# A nanobody against a Nudix hydrolase domain-containing protein

The starting design is a nanobody that lies across a short helix and neighbouring loops of its target, a Nudix hydrolase domain-containing protein. All structures here are models, and every statement about binding is a prediction computed from them, with nothing measured.

Target sequence: MSKVVRVGVGVIIKRGNQILLGERIGAHGANTWATPGGHLEFGESIESCAAREVLEETGLTVEDVKQVGFTNDLFEREDKHYITIFVEARCDEGDAQILEPHKCKQWQWFTWDNLPQPLFIPMVNLIEANPTHFNAEI

Starting nanobody: EVQLVESGGGLVQPGGSLRLSCAASDYTYSIYAYGWYRQAPGKGREFVAAIVHGGRTYYADSVKGRFTISRDNSKNTVYLQMNSLRAEDTAVYYCAALAGGYTPRLYWGQGTQVTVSS

A model of the two together, with the target as the first chain:
Amino acid sequence: MSKVVRVGVGVIIKRGNQILLGERIGAHGANTWATPGGHLEFGESIESCAAREVLEETGLTVEDVKQVGFTNDLFEREDKHYITIFVEARCDEGDAQILEPHKCKQWQWFTWDNLPQPLFIPMVNLIEANPTHFNAEI
Amino acid sequence: EVQLVESGGGLVQPGGSLRLSCAASDYTYSIYAYGWYRQAPGKGREFVAAIVHGGRTYYADSVKGRFTISRDNSKNTVYLQMNSLRAEDTAVYYCAALAGGYTPRLYWGQGTQVTVSS
């Protein structure tokens, strides 16, 4: 009864040719680089979840939220299973703050041709499943 | 469309207090987060504080322990209580609201000036 599949939302925040990634701590995928994001809550749209999680984690505000795909992610070591819905969104101004320091060590902007390693597994899975969409435009 | 009106700015001496208010109207969609941002002359807009649906609060490191964001649901108003004010808190303070619907929308007030000066 304690094992559930959870739904997460990952937010690819675009600023020009860069995206925002953060260094995860304290949970599954610790010490990897991931988009902002979190759990989809009951009654919440995917787009509202994306905007809310970005605000909560960074203080940034995003526009033009658009779904781009999803991944089925097993974290066997941590005994966790997520469906991660990815959206793209735009944020032209502001510095990301570290508003949840128990979950994130830092935020940095990267270009697609120079992404940090290692990436959080759901993001790796998204890129590999959509090589034309992501790789061809970097 | 959400409309936001800030009030409560003014001139205050260092160490003093002010309480900013932001009244929201037009509630076609649920507002699931309020925020306060500030912009000092010659600087970019800076996150100050946020309160999300469910009541969790977040603060920039520069204001933790001095500022408190709160919400009065009966008046659809969000507040920023600013204590122990310093000269570096001088800025135009903006209220923001993140509203639901098909497409999440960010709404801004017009801003209220806070000046901390002897």

Residues are numbered sequentially along each chain, without an antibody numbering scheme. Tyr32 in CDR1 hydrogen-bonds to target Ser48, while Leu98 and Pro104 in CDR3 rest against target Ala51 on the same helix. In CDR2, Val52 and Tyr58 meet target Glu56. Framework Phe47 covers target Leu55, and CDR3 Leu106 reaches target Thr61. Each step is compared with the baseline, the best design up to that point.

## Step 1: Arginine in place of Pro104

Arginine at this CDR3 position is predicted to weaken binding greatly. The proline sits against target Glu47, Ser48 and Ala51, whereas the variant has no reliable pose. Although the glutamate offers an opposite charge, arginine may be too long for this spot.

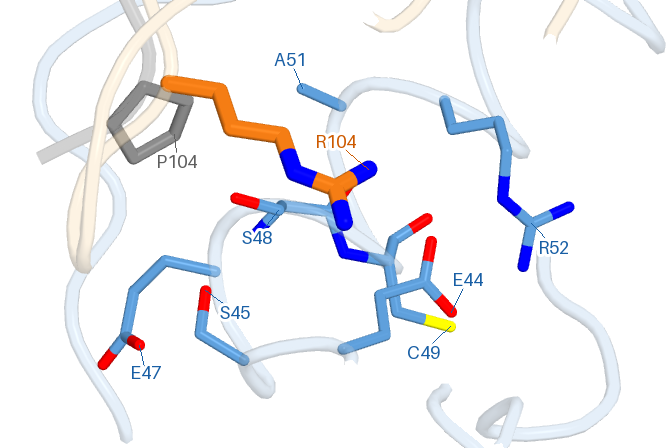
Arginine replacing Pro104, overlaid on the earlier pose near target Glu47, Ser48 and Ala51, with the old side chain gray, the new one orange and target residues blue. The close-ups each come from a single predicted structure, whose polar contacts are dashed; the description keeps to bonds found in a majority of the models.

## Step 2: Glycine in place of Pro104

With glycine here, predicted affinity is lower. It only grazes target Ser48 and Ala51, and new packing of binder Trp108 on target Thr61 apparently fails to compensate for the lost ring. Pro104 stays.

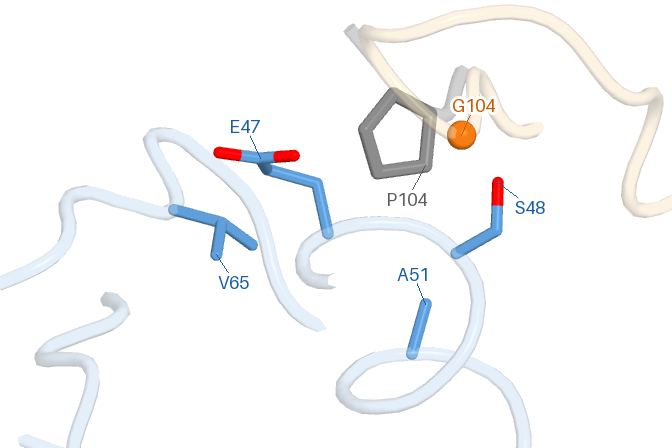
Glycine replacing Pro104, beside target Glu47, Ser48, Ala51 and Val65.

## Step 3: Glutamate in place of Tyr32, aspartate in place of Leu98

Together these changes give a much lower predicted affinity. The original residues contact target Ser48 and Ala51, and the variant cannot be placed with confidence. Two added negative charges probably suit this glutamate-rich surface poorly, but their effects cannot be separated.

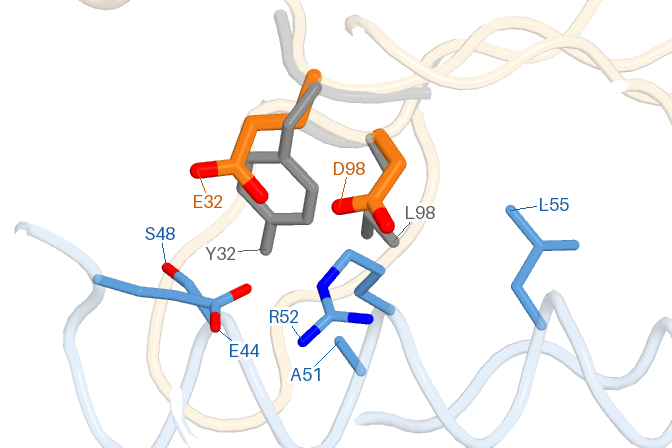
Glutamate at 32 and aspartate at 98, overlaid on the earlier pose near target Glu44, Ser48, Ala51 and Arg52.

## Step 4: Asparagine in place of Gly100

This CDR3 change is predicted to strengthen binding. Glycine hardly reaches target Ser48, while asparagine hydrogen-bonds to it, a plausible source of the gain. Binder Tyr32 trades packing on that serine for a hydrogen bond to target Glu44. Binder Val52 gains contact with target Arg52, and Pro104 loses packing on target Ala51. Asn100 joins the baseline.

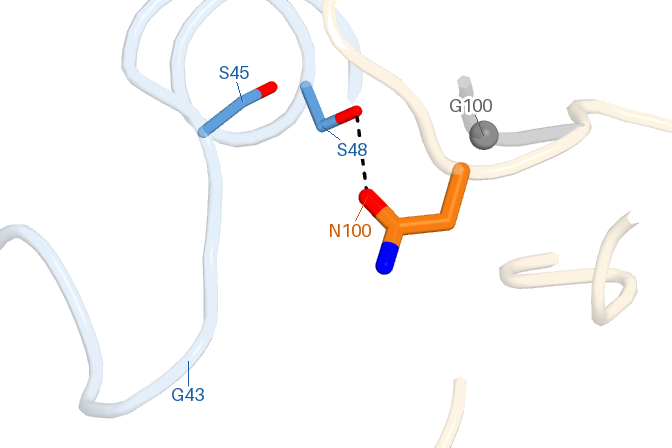
Asparagine replacing Gly100, with target Gly43, Ser45 and Ser48.

## Step 5: Leucine in place of Tyr32

Predicted affinity is higher with leucine. It gives up the tyrosine's hydrogen bond to target Glu44 and lies against target Ser48 and Arg52. The smaller nonpolar side chain may let its neighbours settle: binder Tyr37 now packs on target Thr61, Leu98 meets target Arg52, and Asn100 bonds to the backbone of target Gly43, although binder Ala50 loses target Leu55. Leu32 is carried forward.

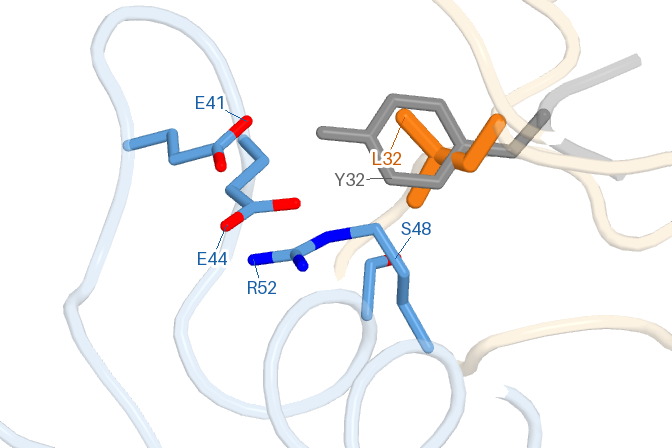
Leucine replacing Tyr32, among target Glu41, Glu44, Ser48 and Arg52.

## Step 6: Leucine in place of Ala99

This change leaves predicted affinity about the same. The alanine skims target Ser48, and the leucine hydrogen-bonds to it through the backbone, which requires no particular side chain. The baseline keeps Ala99.

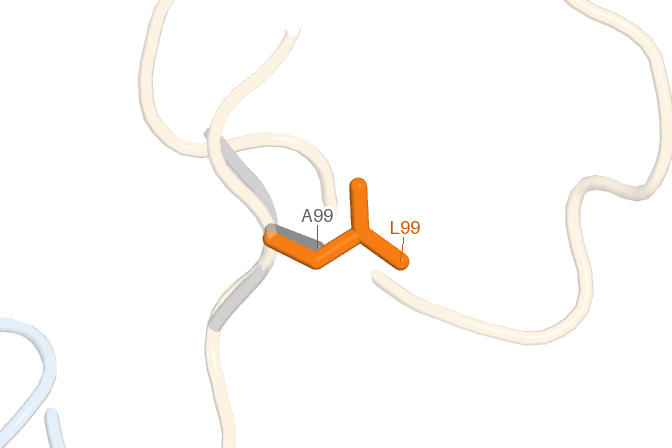
Leucine replacing Ala99, with no target residue close enough to draw.

## Step 7: Asparagine in place of Leu32, isoleucine in place of Tyr102

The pair is predicted to weaken binding. Asn32 hydrogen-bonds to target Glu44 but lacks leucine's packing on target Ser48 and Arg52, and binder Asn100 loses its packing on that glutamate. Position 102 makes only glancing contact with either residue. Lost packing at 32 is a plausible cause, though neither change is isolated, and both are dropped.

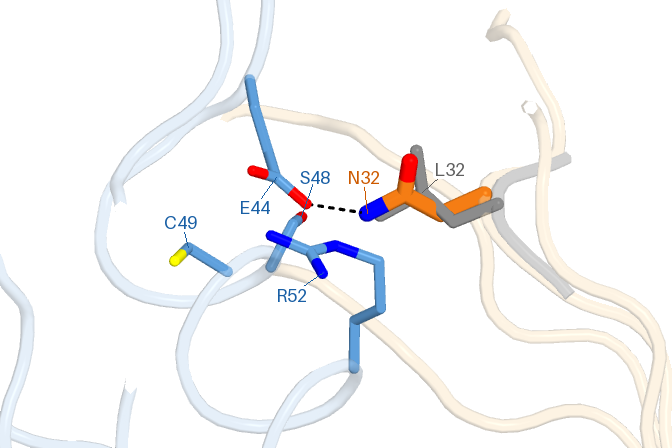
Asparagine replacing Leu32, near target Glu44, Ser48, Cys49 and Arg52.

## Step 8: Alanine in place of Thr103

Predicted affinity is essentially unchanged. Neither side chain makes lasting contact with the target. Elsewhere, binder Arg56 loses both a salt bridge to target Glu56 and an unfavourable approach to target Arg52, effects that may cancel. Thr103 remains.

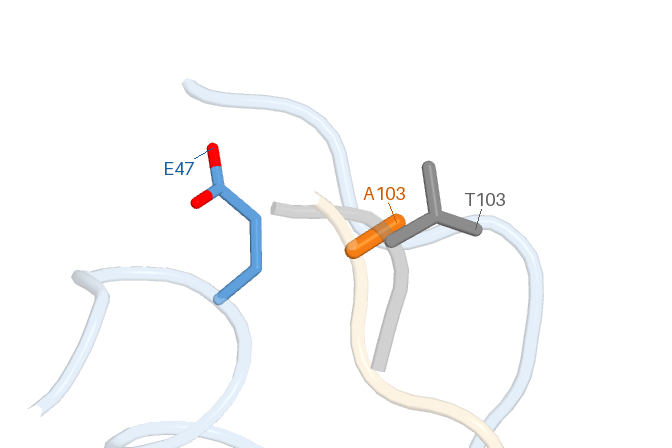
Alanine replacing Thr103, near target Glu47.

## Step 9: Tyrosine in place of Arg56, serine in place of Gly101

Predicted affinity is lower for this combination. Tyrosine in CDR2 makes no steady contact, removing both the salt bridge to target Glu56 and the like-charge pairing with target Arg52. Ser101 preserves glycine's backbone hydrogen bonds to target Ser45 and Ser48, and binder Ala99 and Tyr102 even gain contacts. Since the bridge also disappears in step 8 without penalty, the contacts do not clearly explain the decline. Neither change is kept.

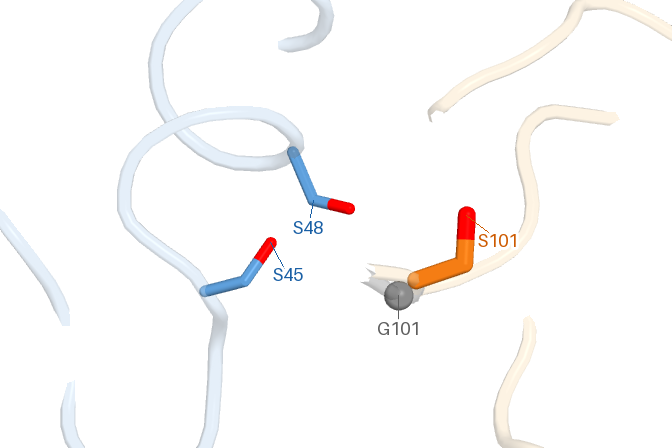
Serine replacing Gly101, beside target Ser45 and Ser48.

## Step 10: Proline in place of Leu32, tryptophan in place of Tyr58

These changes are predicted to weaken binding sharply, and no dependable pose emerges. In the baseline, Tyr58 packs on target Glu56, Leu99 and Glu100 and hydrogen-bonds to the last, while Leu32 lies on the helix. Tryptophan is bulkier and lacks the hydroxyl, and proline could distort CDR1, so either might be responsible.

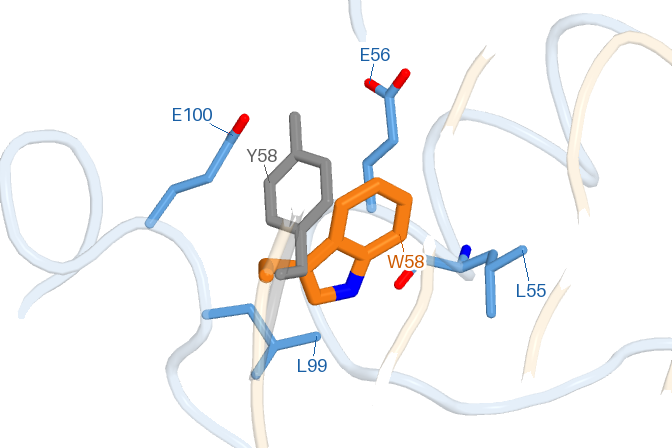
Tryptophan replacing Tyr58, overlaid on the earlier pose near target Leu55, Glu56, Leu99 and Glu100.

## Step 11: Arginine in place of Ala99

Arginine makes no appreciable difference to predicted affinity. Like alanine, it only brushes target Ser48, though binder Tyr102 gains packing on target Ser45. Together with step 6, this suggests a side chain that points away from the interface. Ala99 stays.

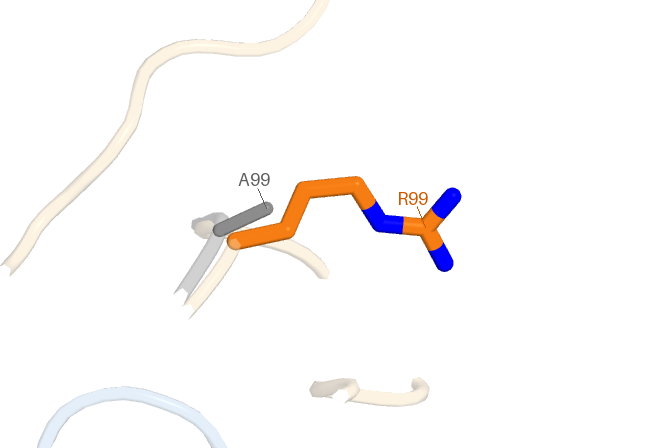
Arginine replacing Ala99, with no target residue within drawing range.

## Step 12: Glycine in place of Pro104, phenylalanine in place of Leu106

With both changes, predicted affinity is higher. Glycine again surrenders proline's packing, but Phe106 extends beyond target Thr61, leucine's only partner, to target Ala51 and Leu55. Binder Ala50, Tyr102 and Trp108 gain packing on target Leu55, Ser45 and Thr61 respectively, while Asn100 loses it on target Glu44.

Glycine alone is unfavourable on the earlier baseline of step 2, so the aromatic ring probably drives the gain. It is never tested alone, however, and glycine may help accommodate it. Both changes enter the baseline.

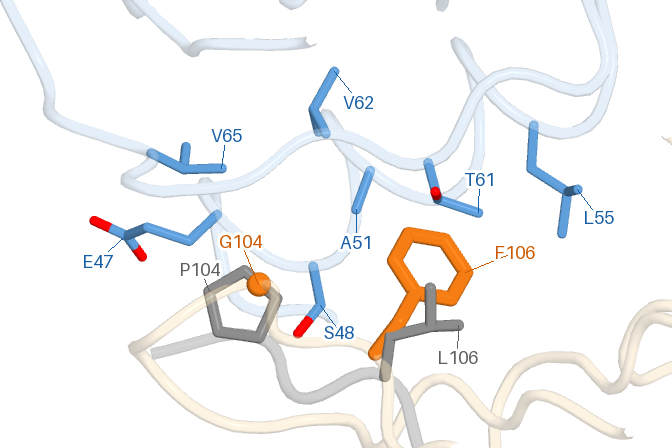
Glycine at 104 and phenylalanine at 106, with target Glu47, Ala51, Leu55 and Thr61 among the surrounding residues.

## Step 13: Phenylalanine in place of Ala33

This CDR1 change is predicted to weaken binding. The ring packs on target Leu55, which alanine scarcely reaches, but binder Phe47 and Ala50 both lose their packing on that leucine. Phe47 gains a backbone hydrogen bond to target Gln97, yet the ring seems to crowd an occupied patch. Ala33 is retained.

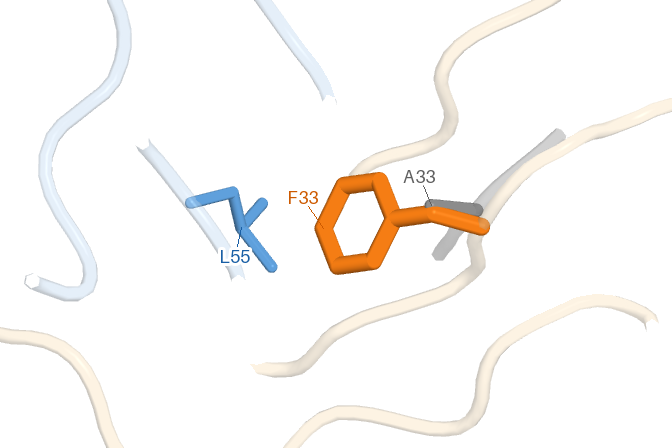
Phenylalanine replacing Ala33, against target Leu55.

## Step 14: Asparagine in place of Gly104

Predicted affinity holds roughly level. Asparagine packs on target Glu47 and Val65, where glycine comes only lightly into contact, and binder Phe47 gains a backbone hydrogen bond to target Gln97. The extra contacts bring no evident benefit, so Gly104 stays.

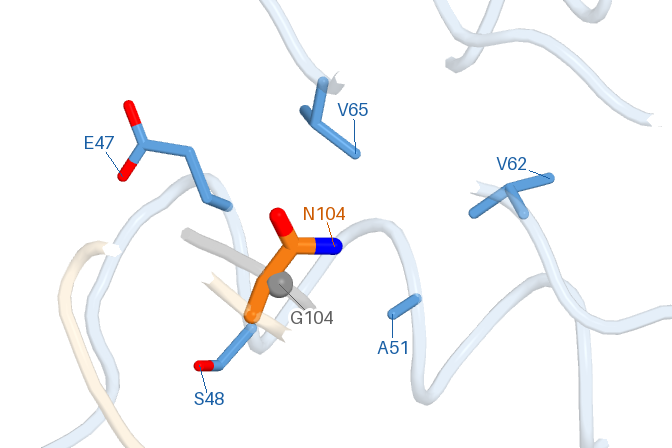
Asparagine replacing Gly104, near target Glu47, Ser48, Ala51, Val62 and Val65.

## Step 15: Glutamine in place of Asn100

The longer amide gives much the same predicted affinity. Asparagine hydrogen-bonds to the backbone of target Gly43 and Ser45, and glutamine keeps only the Gly43 bond, which appears sufficient. The baseline retains Asn100.

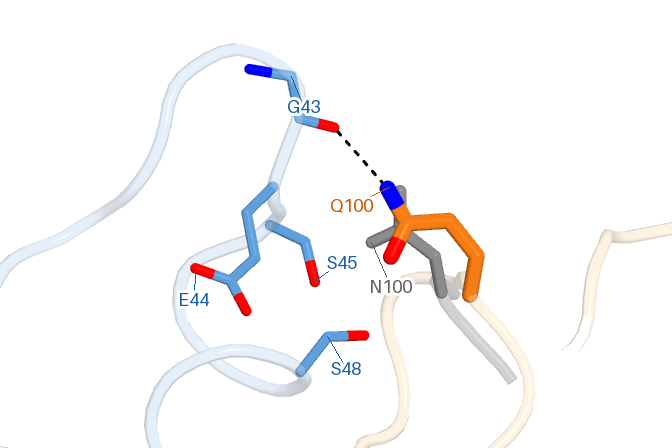
Glutamine replacing Asn100, with target Gly43, Glu44, Ser45 and Ser48.

## What the target wants from a binder

The best design is that of step 12, carrying Leu32, Asn100, Gly104 and Phe106. Its modelled interface is confident, and its predicted affinity is far higher than that of the start.

Final nanobody: EVQLVESGGGLVQPGGSLRLSCAASDYTYSILAYGWYRQAPGKGREFVAAIVHGGRTYYADSVKGRFTISRDNSKNTVYLQMNSLRAEDTAVYYCAALANGYTGRFYWGQGTQVTVSS

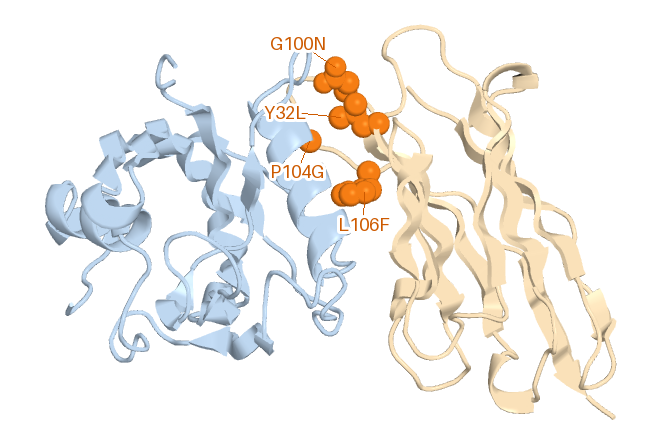
The final complex, with the target pale blue, the binder pale orange and side chains differing from the start as orange spheres.

The predictions favor nonpolar cover along the target helix, supplied by binder Leu32 at target Ser48, Leu98 at target Ala51 and Arg52, and Phe106, paired with Gly104, at target Ala51, Leu55 and Thr61. The target loop around Gly43 and Ser45 suits an amide at binder position 100, beside the backbone hydrogen bonds of Gly101. Binder Tyr37, Phe47, Val52 and Tyr58 hold the other side of the interface, although none is varied alone.

Binder positions 99 and 103 tolerate the changes tried without predicted gain. The models argue against bulk at 33, arginine at 104, paired acids at 32 and 98, and proline at 32 combined with tryptophan at 58.